The target is a YokE-like PH domain-containing protein from Erysipelothrix, and the binder is a nanobody.

Target sequence: MKLKLDKQYLTELMQTYGTPGVESHAIYAVQQKAFTVTMSPKILILEPNVIVILSLHPFSLKVNSVETYRLDGNTQVIAKRGILFYKLKLKVNGKKVFKANVNKTVMGLNDIQKPGIQALLKY

Starting nanobody: QVQLVESGGGLVQAGGSLRLSCAASGRIPSTYAMGWFRRAPGKEREFVATIYWSSGETFYTDSVKGRFTISRDHAKNTVSLQMNSLRPEDTAVYYCAALRYNPGSGSLFEIAYWGQGTRVTVSA

Modelled complex:
């Protein structure tokens, strides 16, 4: 049984949840829930005007929920460089709506993750 | 090093119940999760249920939600799987596993230890 993300699965997610015909990137991120050691894996699909956030089941890697954030004048994408990851925040009308750690590297997926981080930083 | 020993498997009719138990021979780090996986005949091993060792938060595959309950007992150093409303498609070898947190691998966890497995057969 495979508990790891692979390129084929990420491609399927981008095709299913992304906008057809729009250049997009994917990044893996992890959200730590408050007051617990529980970690919530996320896939962010980064498009020029939209960020789609897929919440994955931590063990099956199936999509549990989908959030979509339109990138207009009321939305801020903030990514701060840390030692092992970037700290990502999304704010809408000044209110934080999403926070996660974006791994700088992901074993076996760096050819997707590294370009995705560069796209994240260009917002 | 941790050894995992399963017990509680057997033959049961559809609609029946079984309780699996997994005893760990050593300390389970607080950052670990414990879980149950299963392998049906002719299929690959699949995820069934996990529980975070410290917090007790649980996760289940969709096909067992509402029927199976995973629990842990720190004092006995065990994790258990209560299986209710069993169906023939639940027939499999059930494996206990200890899962180490590994954020750099493209998954949240990787298997640190496997048990040897216990057979569950659900007859029609």
């Amino acid at each position: 049984m495979k508990l790891k993300l692979d390129k084929q699965y990420l491609t399927e997610l981008m095709q299913t949840y992304g906008t057809p015909g729009v250049e997009s990137h994917a990044i893996y991120a992890v959200q730590q829930k408050a007051f617990t050691v529980t970690m919530s894996p996320k896939i962010l699909i980064l498009e020029p005007n939209v960020i789609v956030i897929l919440s994955l089941h931590p063990f099956s890697l199936k999509v549990n929920s989908v959030e979509t954030y339109r990138l207009d004048g009321n939305t801020q994408v903030i990514a701060k460089r840390g030692i092992l990851f970037y700290k990502l925040k999304l704010k809408v009308n000044g209110k934080k709506v999403f926070k996660a750690n974006v791994n700088k590297t992901v074993m076996g997926l760096n050819d997707i993750q590294k370009p995705g981080i560069q796209a994240l930083l260009k917002y | 090093q941790v050894q995992l020993v399963e017990s509680g498997g057997g033959l049961v009719q559809a609609g029946g119940s079984l309780r699996l138990s997994c005893a760990a021979s050593g300390r389970i780090p607080s950052t670990y999760a414990m879980g149950w996986f299963r392998r049906a005949p002719g299929k690959e091993r699949e995820f069934v249920a996990t529980i975070y060792w410290s917090s007790g938060e649980t996760f289940y595959t969709d096909s067992v939600k509402g029927r199976f309950t995973i629990s842990r007992d720190h004092a006995k150093n065990t994790v258990s799987l209560q299986m209710n409303s069993l169906r023939p498609e639940d027939t499999a070898v059930y494996y206990c596993a200890a899962l180490r947190y590994n954020p750099g691998s493209g998954s949240l966890f990787e298997i640190a230890y496997w048990g040897q497995g216990t057979r569950v057969t659900v007859s029609a």

The site on the target comprises strand residues Y28 and V30 and loop residues M1, L3, K4, T36 to M39, H57 to S60, N103 and T105 to M107. Numbering runs sequentially along each chain, not by an antibody scheme. Every structure and effect reported here comes from a computer prediction, not a measurement.

Each round makes substitutions in the template, the best nanobody so far. The starting template has no reliable predicted placement on the target.

Q: Which direction does the predicted affinity move with L99N and L108D?

A: Downward, so the template stays. Two CDR3 leucines become a polar and an acidic residue. Neither design docks convincingly, so there are no contacts to explain the decline.

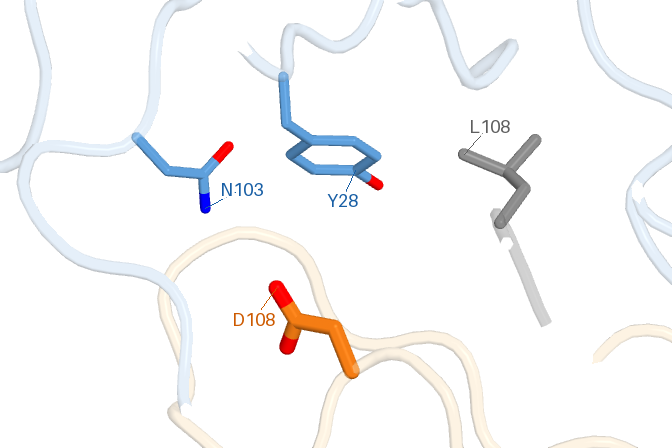
L108D near target Y28 and N103, with the old binder laid onto the new pose, the old side chain gray, the new one orange and target residues blue. Only one of the repeated predictions is pictured each time, with dashes for its possible hydrogen bonds; some don't hold up in repeat predictions, and the text doesn't count them.

Q: Claim: the G106A variant is a better predicted binder than the template. Agree or disagree?

A: Disagree; it's about equal, and G106 stays. Alanine adds a methyl group to CDR3 and restricts its backbone, but the nanobody's placement remains uncertain.

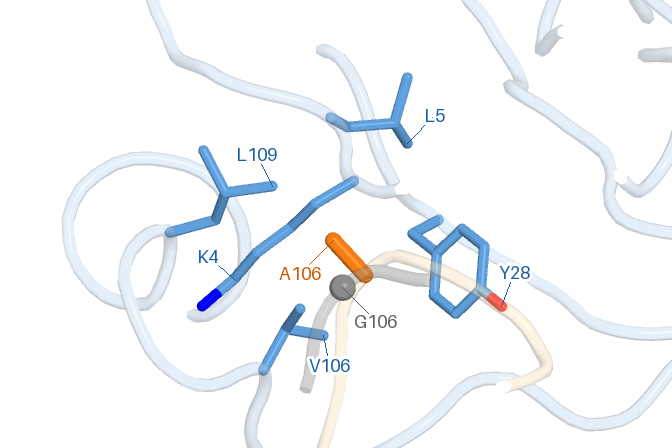
G106A with target K4, L5, Y28, V106 and L109.

Q: If S55H and F109W were adopted, would they be worth keeping for binding purposes?

A: Yes, predicted binding improves, and both enter the template. A credible pose now appears. In CDR2, H55 grazes target V37 and T38, while W109 in CDR3 rests against target F59. The larger aromatic ring may help anchor the loop, but the two substitutions arrive together and neither can take sole credit.

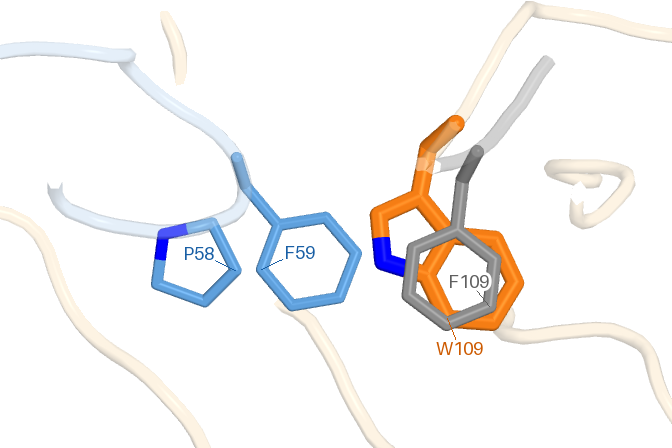
F109W with target P58 and F59.

Q: Which way does the computed affinity go with E57H and L108E?

A: Downward, and both are discarded. In the template, E57 in CDR2 lies against target T38 and hydrogen-bonds to it, while L108 sits among target V30, M39, P41 and P58. The variant has no dependable pose. A charge in that nonpolar patch is a plausible cause, as is the removal of the glutamate that bonds to T38.

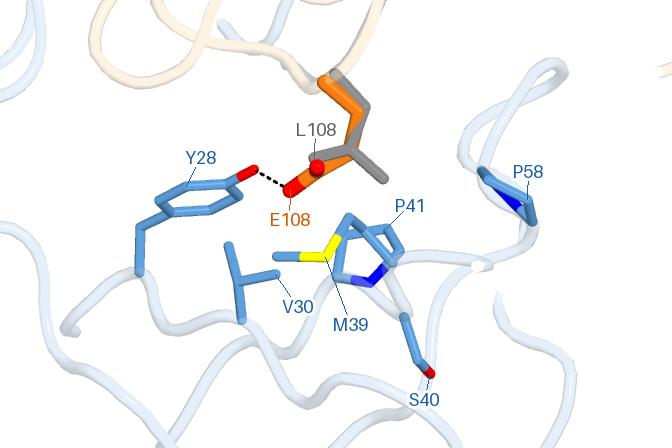
L108E with target Y28, V30, M39, S40, P41 and P58.

Q: Claim: Y101F gives a better predicted binder than the template. Agree or disagree?

A: Disagree; the two are about level, so Y101 stays. Either ring at this CDR3 position leans on target M39, suggesting that the hydroxyl adds little. Elsewhere, binder Y52 gains contact with target F59, and the binder's own F59 loses contact with target T38.

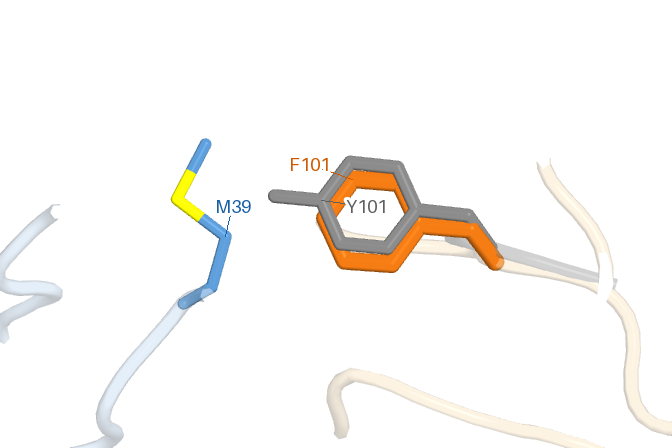
Y101F with target M39.

Q: Would F59M and S105M be worth keeping for binding purposes?

A: No, predicted binding declines. In the template, binder F59 in CDR2 lies against target T38, P58 and F59, whereas S105 in CDR3 only brushes target K4, V106 and M107. With the methionines, the nanobody cannot be placed reliably. A flexible chain may be a poor replacement for the flat ring, although S105M could also be responsible.

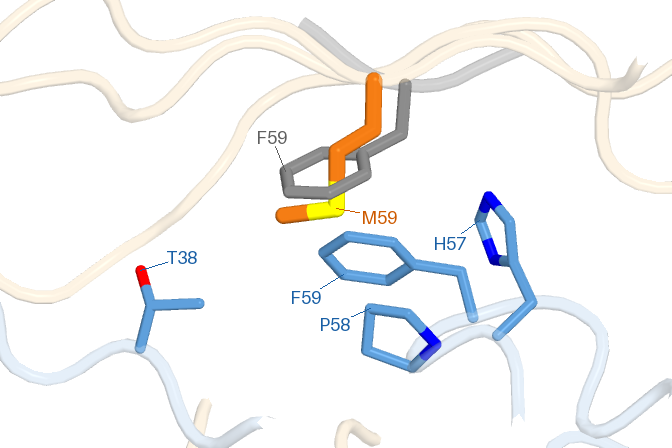
Binder F59M with target T38, H57, P58 and F59.

Q: Which direction does the predicted affinity move with G104F and W109F?

A: Nowhere much; it stays put, as does the template. In CDR3, F104 keeps glycine's backbone hydrogen bond to target M107 and adds packing against target L84 and N103. F109 meets target F59 as tryptophan does. Binder R45 reaches target M1 and H55 bonds to target T38, while binder F59 loses touch with T38. Gains and losses may cancel; added contacts do not guarantee improvement.

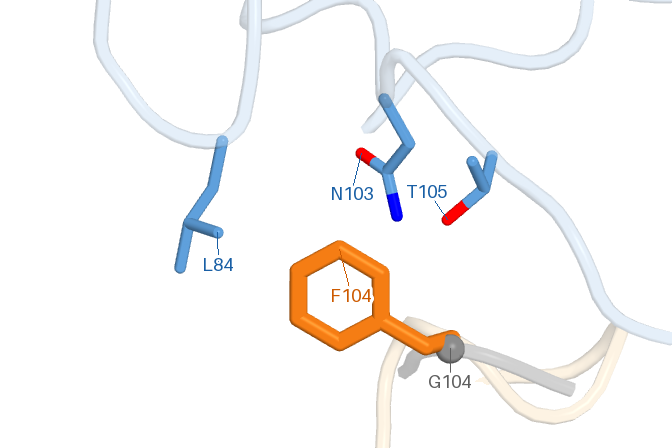
G104F with target L84, N103 and T105.

Q: Claim: the variant with Y52I and L108H is a better binder than the template. Agree or disagree?

A: Agree, it is predicted to bind far better, and it becomes the template. In CDR2, Y52 presses on target T38, whereas the smaller I52 only skims target T38 and F59. Position 108 leaves the nonpolar patch of target V30, M39, P41 and P58, and its histidine lies against target K4.

CDR3 also changes hydrogen-bond partners. Bonds from binder G104, G106 and S107 to the backbone of target M107, L5 and L3, respectively, disappear. The backbones of G106 and S107 now bond to target Y28, and S107 also bonds to target N103. This reseating of the loop may underlie the gain, though the round cannot separate the substitutions.

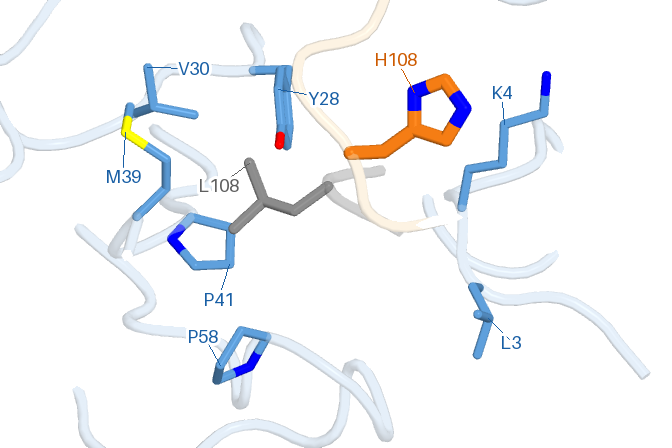
L108H with target L3, K4, Y28, V30, M39, P41 and P58.

Q: If P103Y were adopted, would it be worth keeping?

A: Yes, modelled binding improves, and Y103 joins the template. Neither residue makes a lasting contact with the target, so the effect seems indirect. Binder G106 trades its hydrogen bond to target Y28 for one to the backbone of target T105. Removing proline's rigid ring may let CDR3 settle more comfortably.

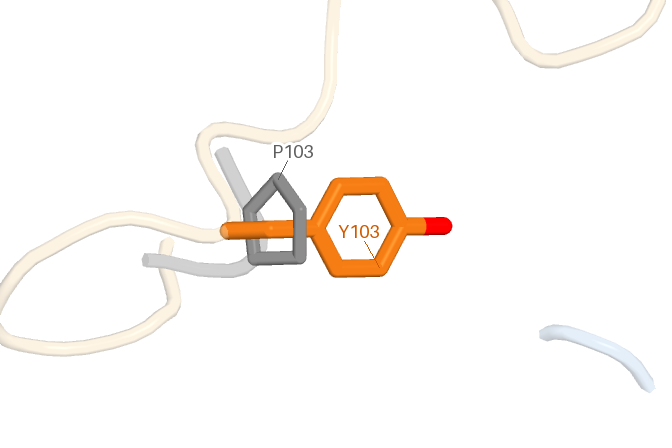
P103Y, with no target residue close enough to be drawn.

Q: Where does the predicted affinity go with H108L?

A: Sharply downward, so H108 stays. The restored leucine contacts target L5 and Y28 instead of K4. Binder G106 regains its bond to Y28, but S105 loses its hydrogen bonds to target T105, and framework Y60 loses its backbone bond to target H57. This isolates the value of histidine in the present template; leucine probably draws the loop toward nonpolar partners at the expense of those bonds.

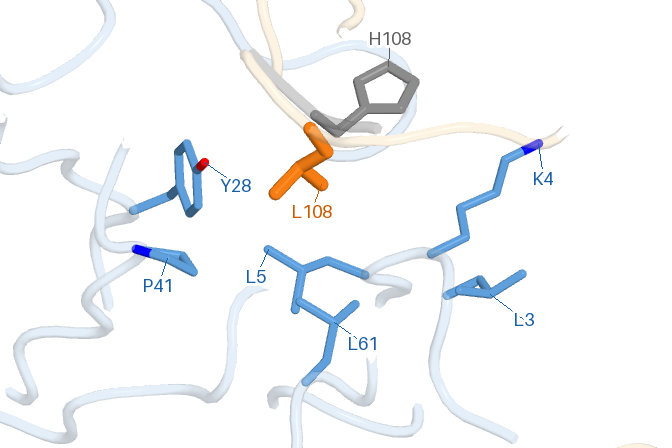
H108L with target L3, K4, L5, Y28, P41 and L61.

Q: Claim: A33V makes a better binder than the template. Agree or disagree?

A: Disagree; it is predicted to bind far worse and is dropped. Both side chains at this CDR1 position touch target F59, but with valine the hydrogen bonds from binder E57 to target T38 and from binder Y60 to target H57 vanish. The branched side chain may crowd the target's ring and shift the surrounding interface.

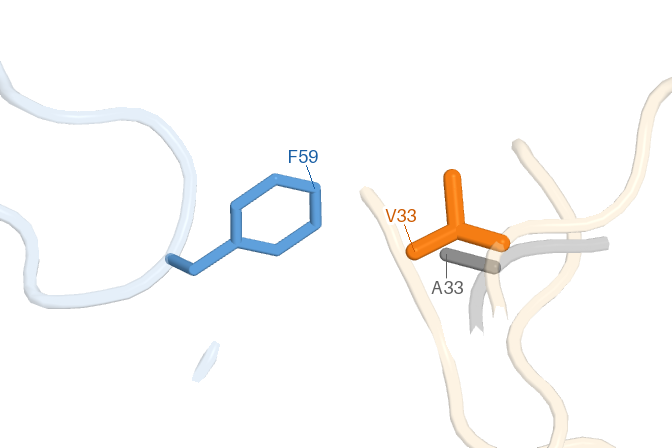
A33V with target F59.

Q: Would A33V together with G104F be worth keeping for binding purposes?

A: No, predicted binding declines steeply. V33 still meets target F59. F104 reaches target L84 where glycine has no stable contact, and binder Y103 gains packing with target F85 and a backbone bond to target N103. However, binder Y60 loses its bond to target H57, and S105 its bonds to target T105. The added contacts apparently cannot offset the valine.

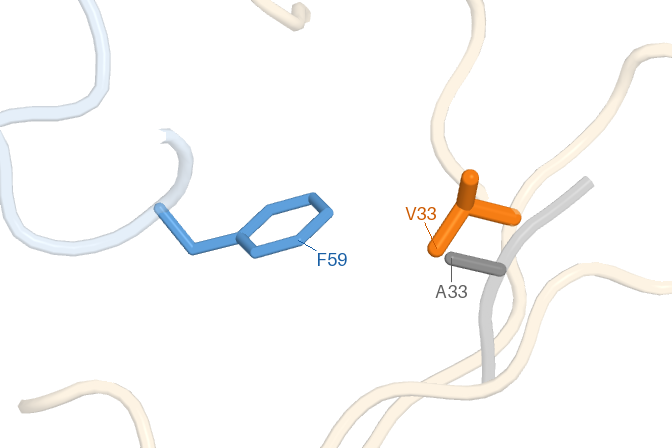
A33V in the double variant, with target F59.

Q: Which direction does the computed affinity move with E57Y and S105W?

A: Downward, leaving the template unchanged. E57 hydrogen-bonds to target T36 and T38, whereas Y57 merely rests on T36. S105 bonds to the backbone of target T105, V106 and M107 and to the T105 side chain; W105 retains only the packing against M107. Both substitutions trade hydrogen bonds for bulk, a likely cost, though their shares are unknown. Binder I52 also gains contact with target T38, and G106 switches from target T105 back to Y28.

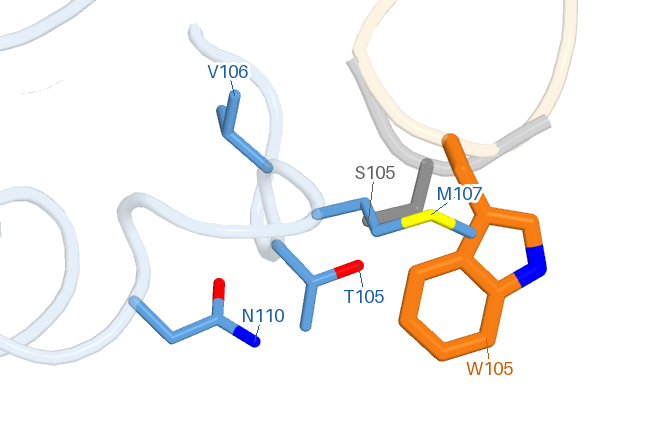
S105W with target T105, V106, M107 and N110.

Q: Claim: the T50L variant binds better than the template. Agree or disagree?

A: Disagree; it is expected to bind far worse, so T50 stays. This CDR2 threonine sits against target F59, and with leucine no trustworthy pose emerges. As at position 33, there may be too little room for a larger side chain.

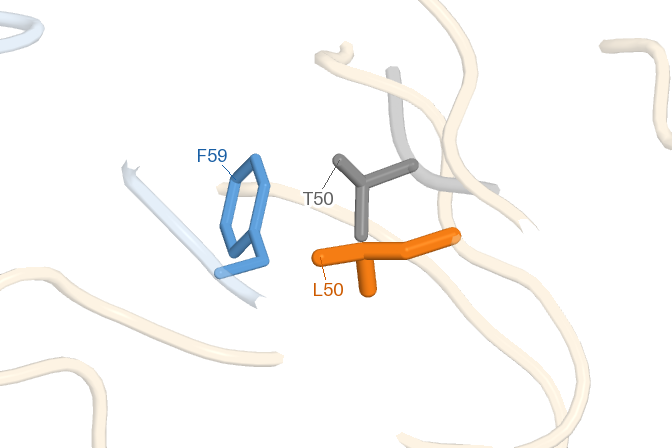
T50L with target F59.

Q: If T31D were adopted, would it be worth keeping?

A: Not especially; predicted binding barely changes, and T31 stays. Neither residue at this CDR1 position consistently touches the target, which probably explains why the added charge matters little.

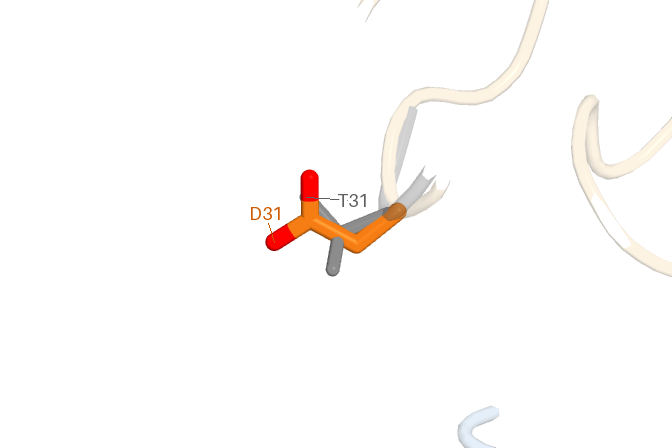
T31D, with no target residue near enough to be drawn.

Q: Which way does the predicted affinity move with G104F and H108L?

A: Far downward, and neither is kept. Position 104 has no stable target contact before or after, while L108 again exchanges target K4 for L5 and Y28. Binder E57 loses its bond to target T38, binder F59 its contact with target H57, and S105 its bond to the backbone of target T105. Since H108L alone is also very costly, it is the likelier cause.

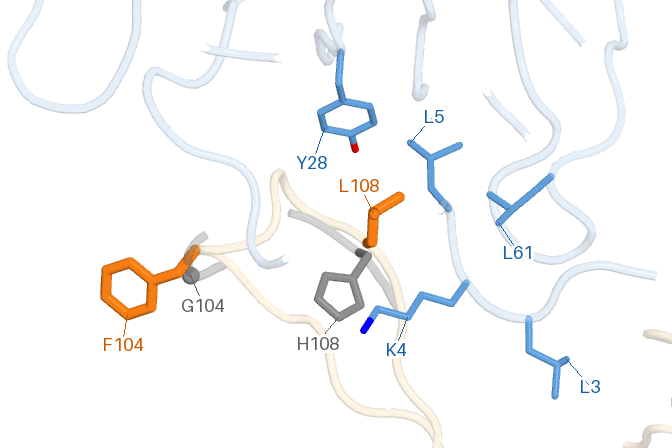
H108L and G104F with target L3, K4, L5, Y28 and L61.

The best design overall carries Y52I, S55H, P103Y, L108H and F109W. It has a confidently modelled interface and is predicted to bind far better than the start.

Final nanobody: QVQLVESGGGLVQAGGSLRLSCAASGRIPSTYAMGWFRRAPGKEREFVATIIWSHGETFYTDSVKGRFTISRDHAKNTVSLQMNSLRPEDTAVYYCAALRYNYGSGSHWEIAYWGQGTRVTVSA

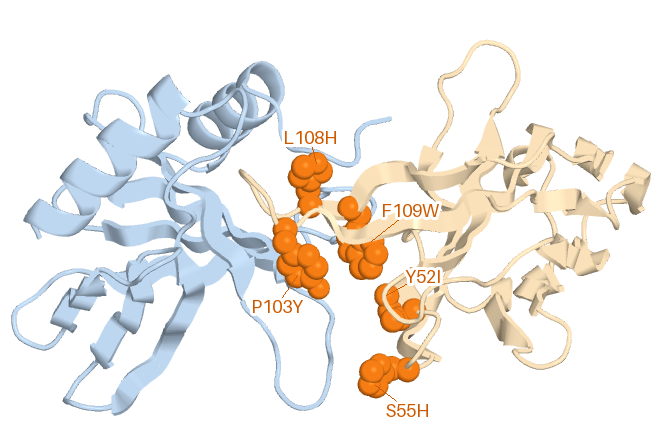
The final complex, with the target pale blue, the binder pale orange and side chains that differ from the start as orange spheres.

The predictions favor a close fit around target F59, with small side chains at binder A33 and T50 and larger hydrophobic ones at F47, F59, L99 and W109. Binder Y101 covers target M39, while F37, I111 and W114 cover the patch formed by target M1 and L3. In an earlier template, phenylalanine is tolerated at 101, and at 109 alongside G104F.

Around this core, they favor polar residues: binder E57 for target T36 and T38, a small hydrogen-bonding S105 for the target loop from T105 to M107, and S107 for target Y28 and N103. Histidine at binder 108, beside target K4, and tyrosine in place of proline at 103 appear to support that arrangement of CDR3.

They argue against enlarging binder positions 33 or 50 and against restoring leucine at 108. Less directly, because the evidence comes from paired substitutions, they also disfavor acidic residues at 108, rings at 57 and bulky side chains at 105.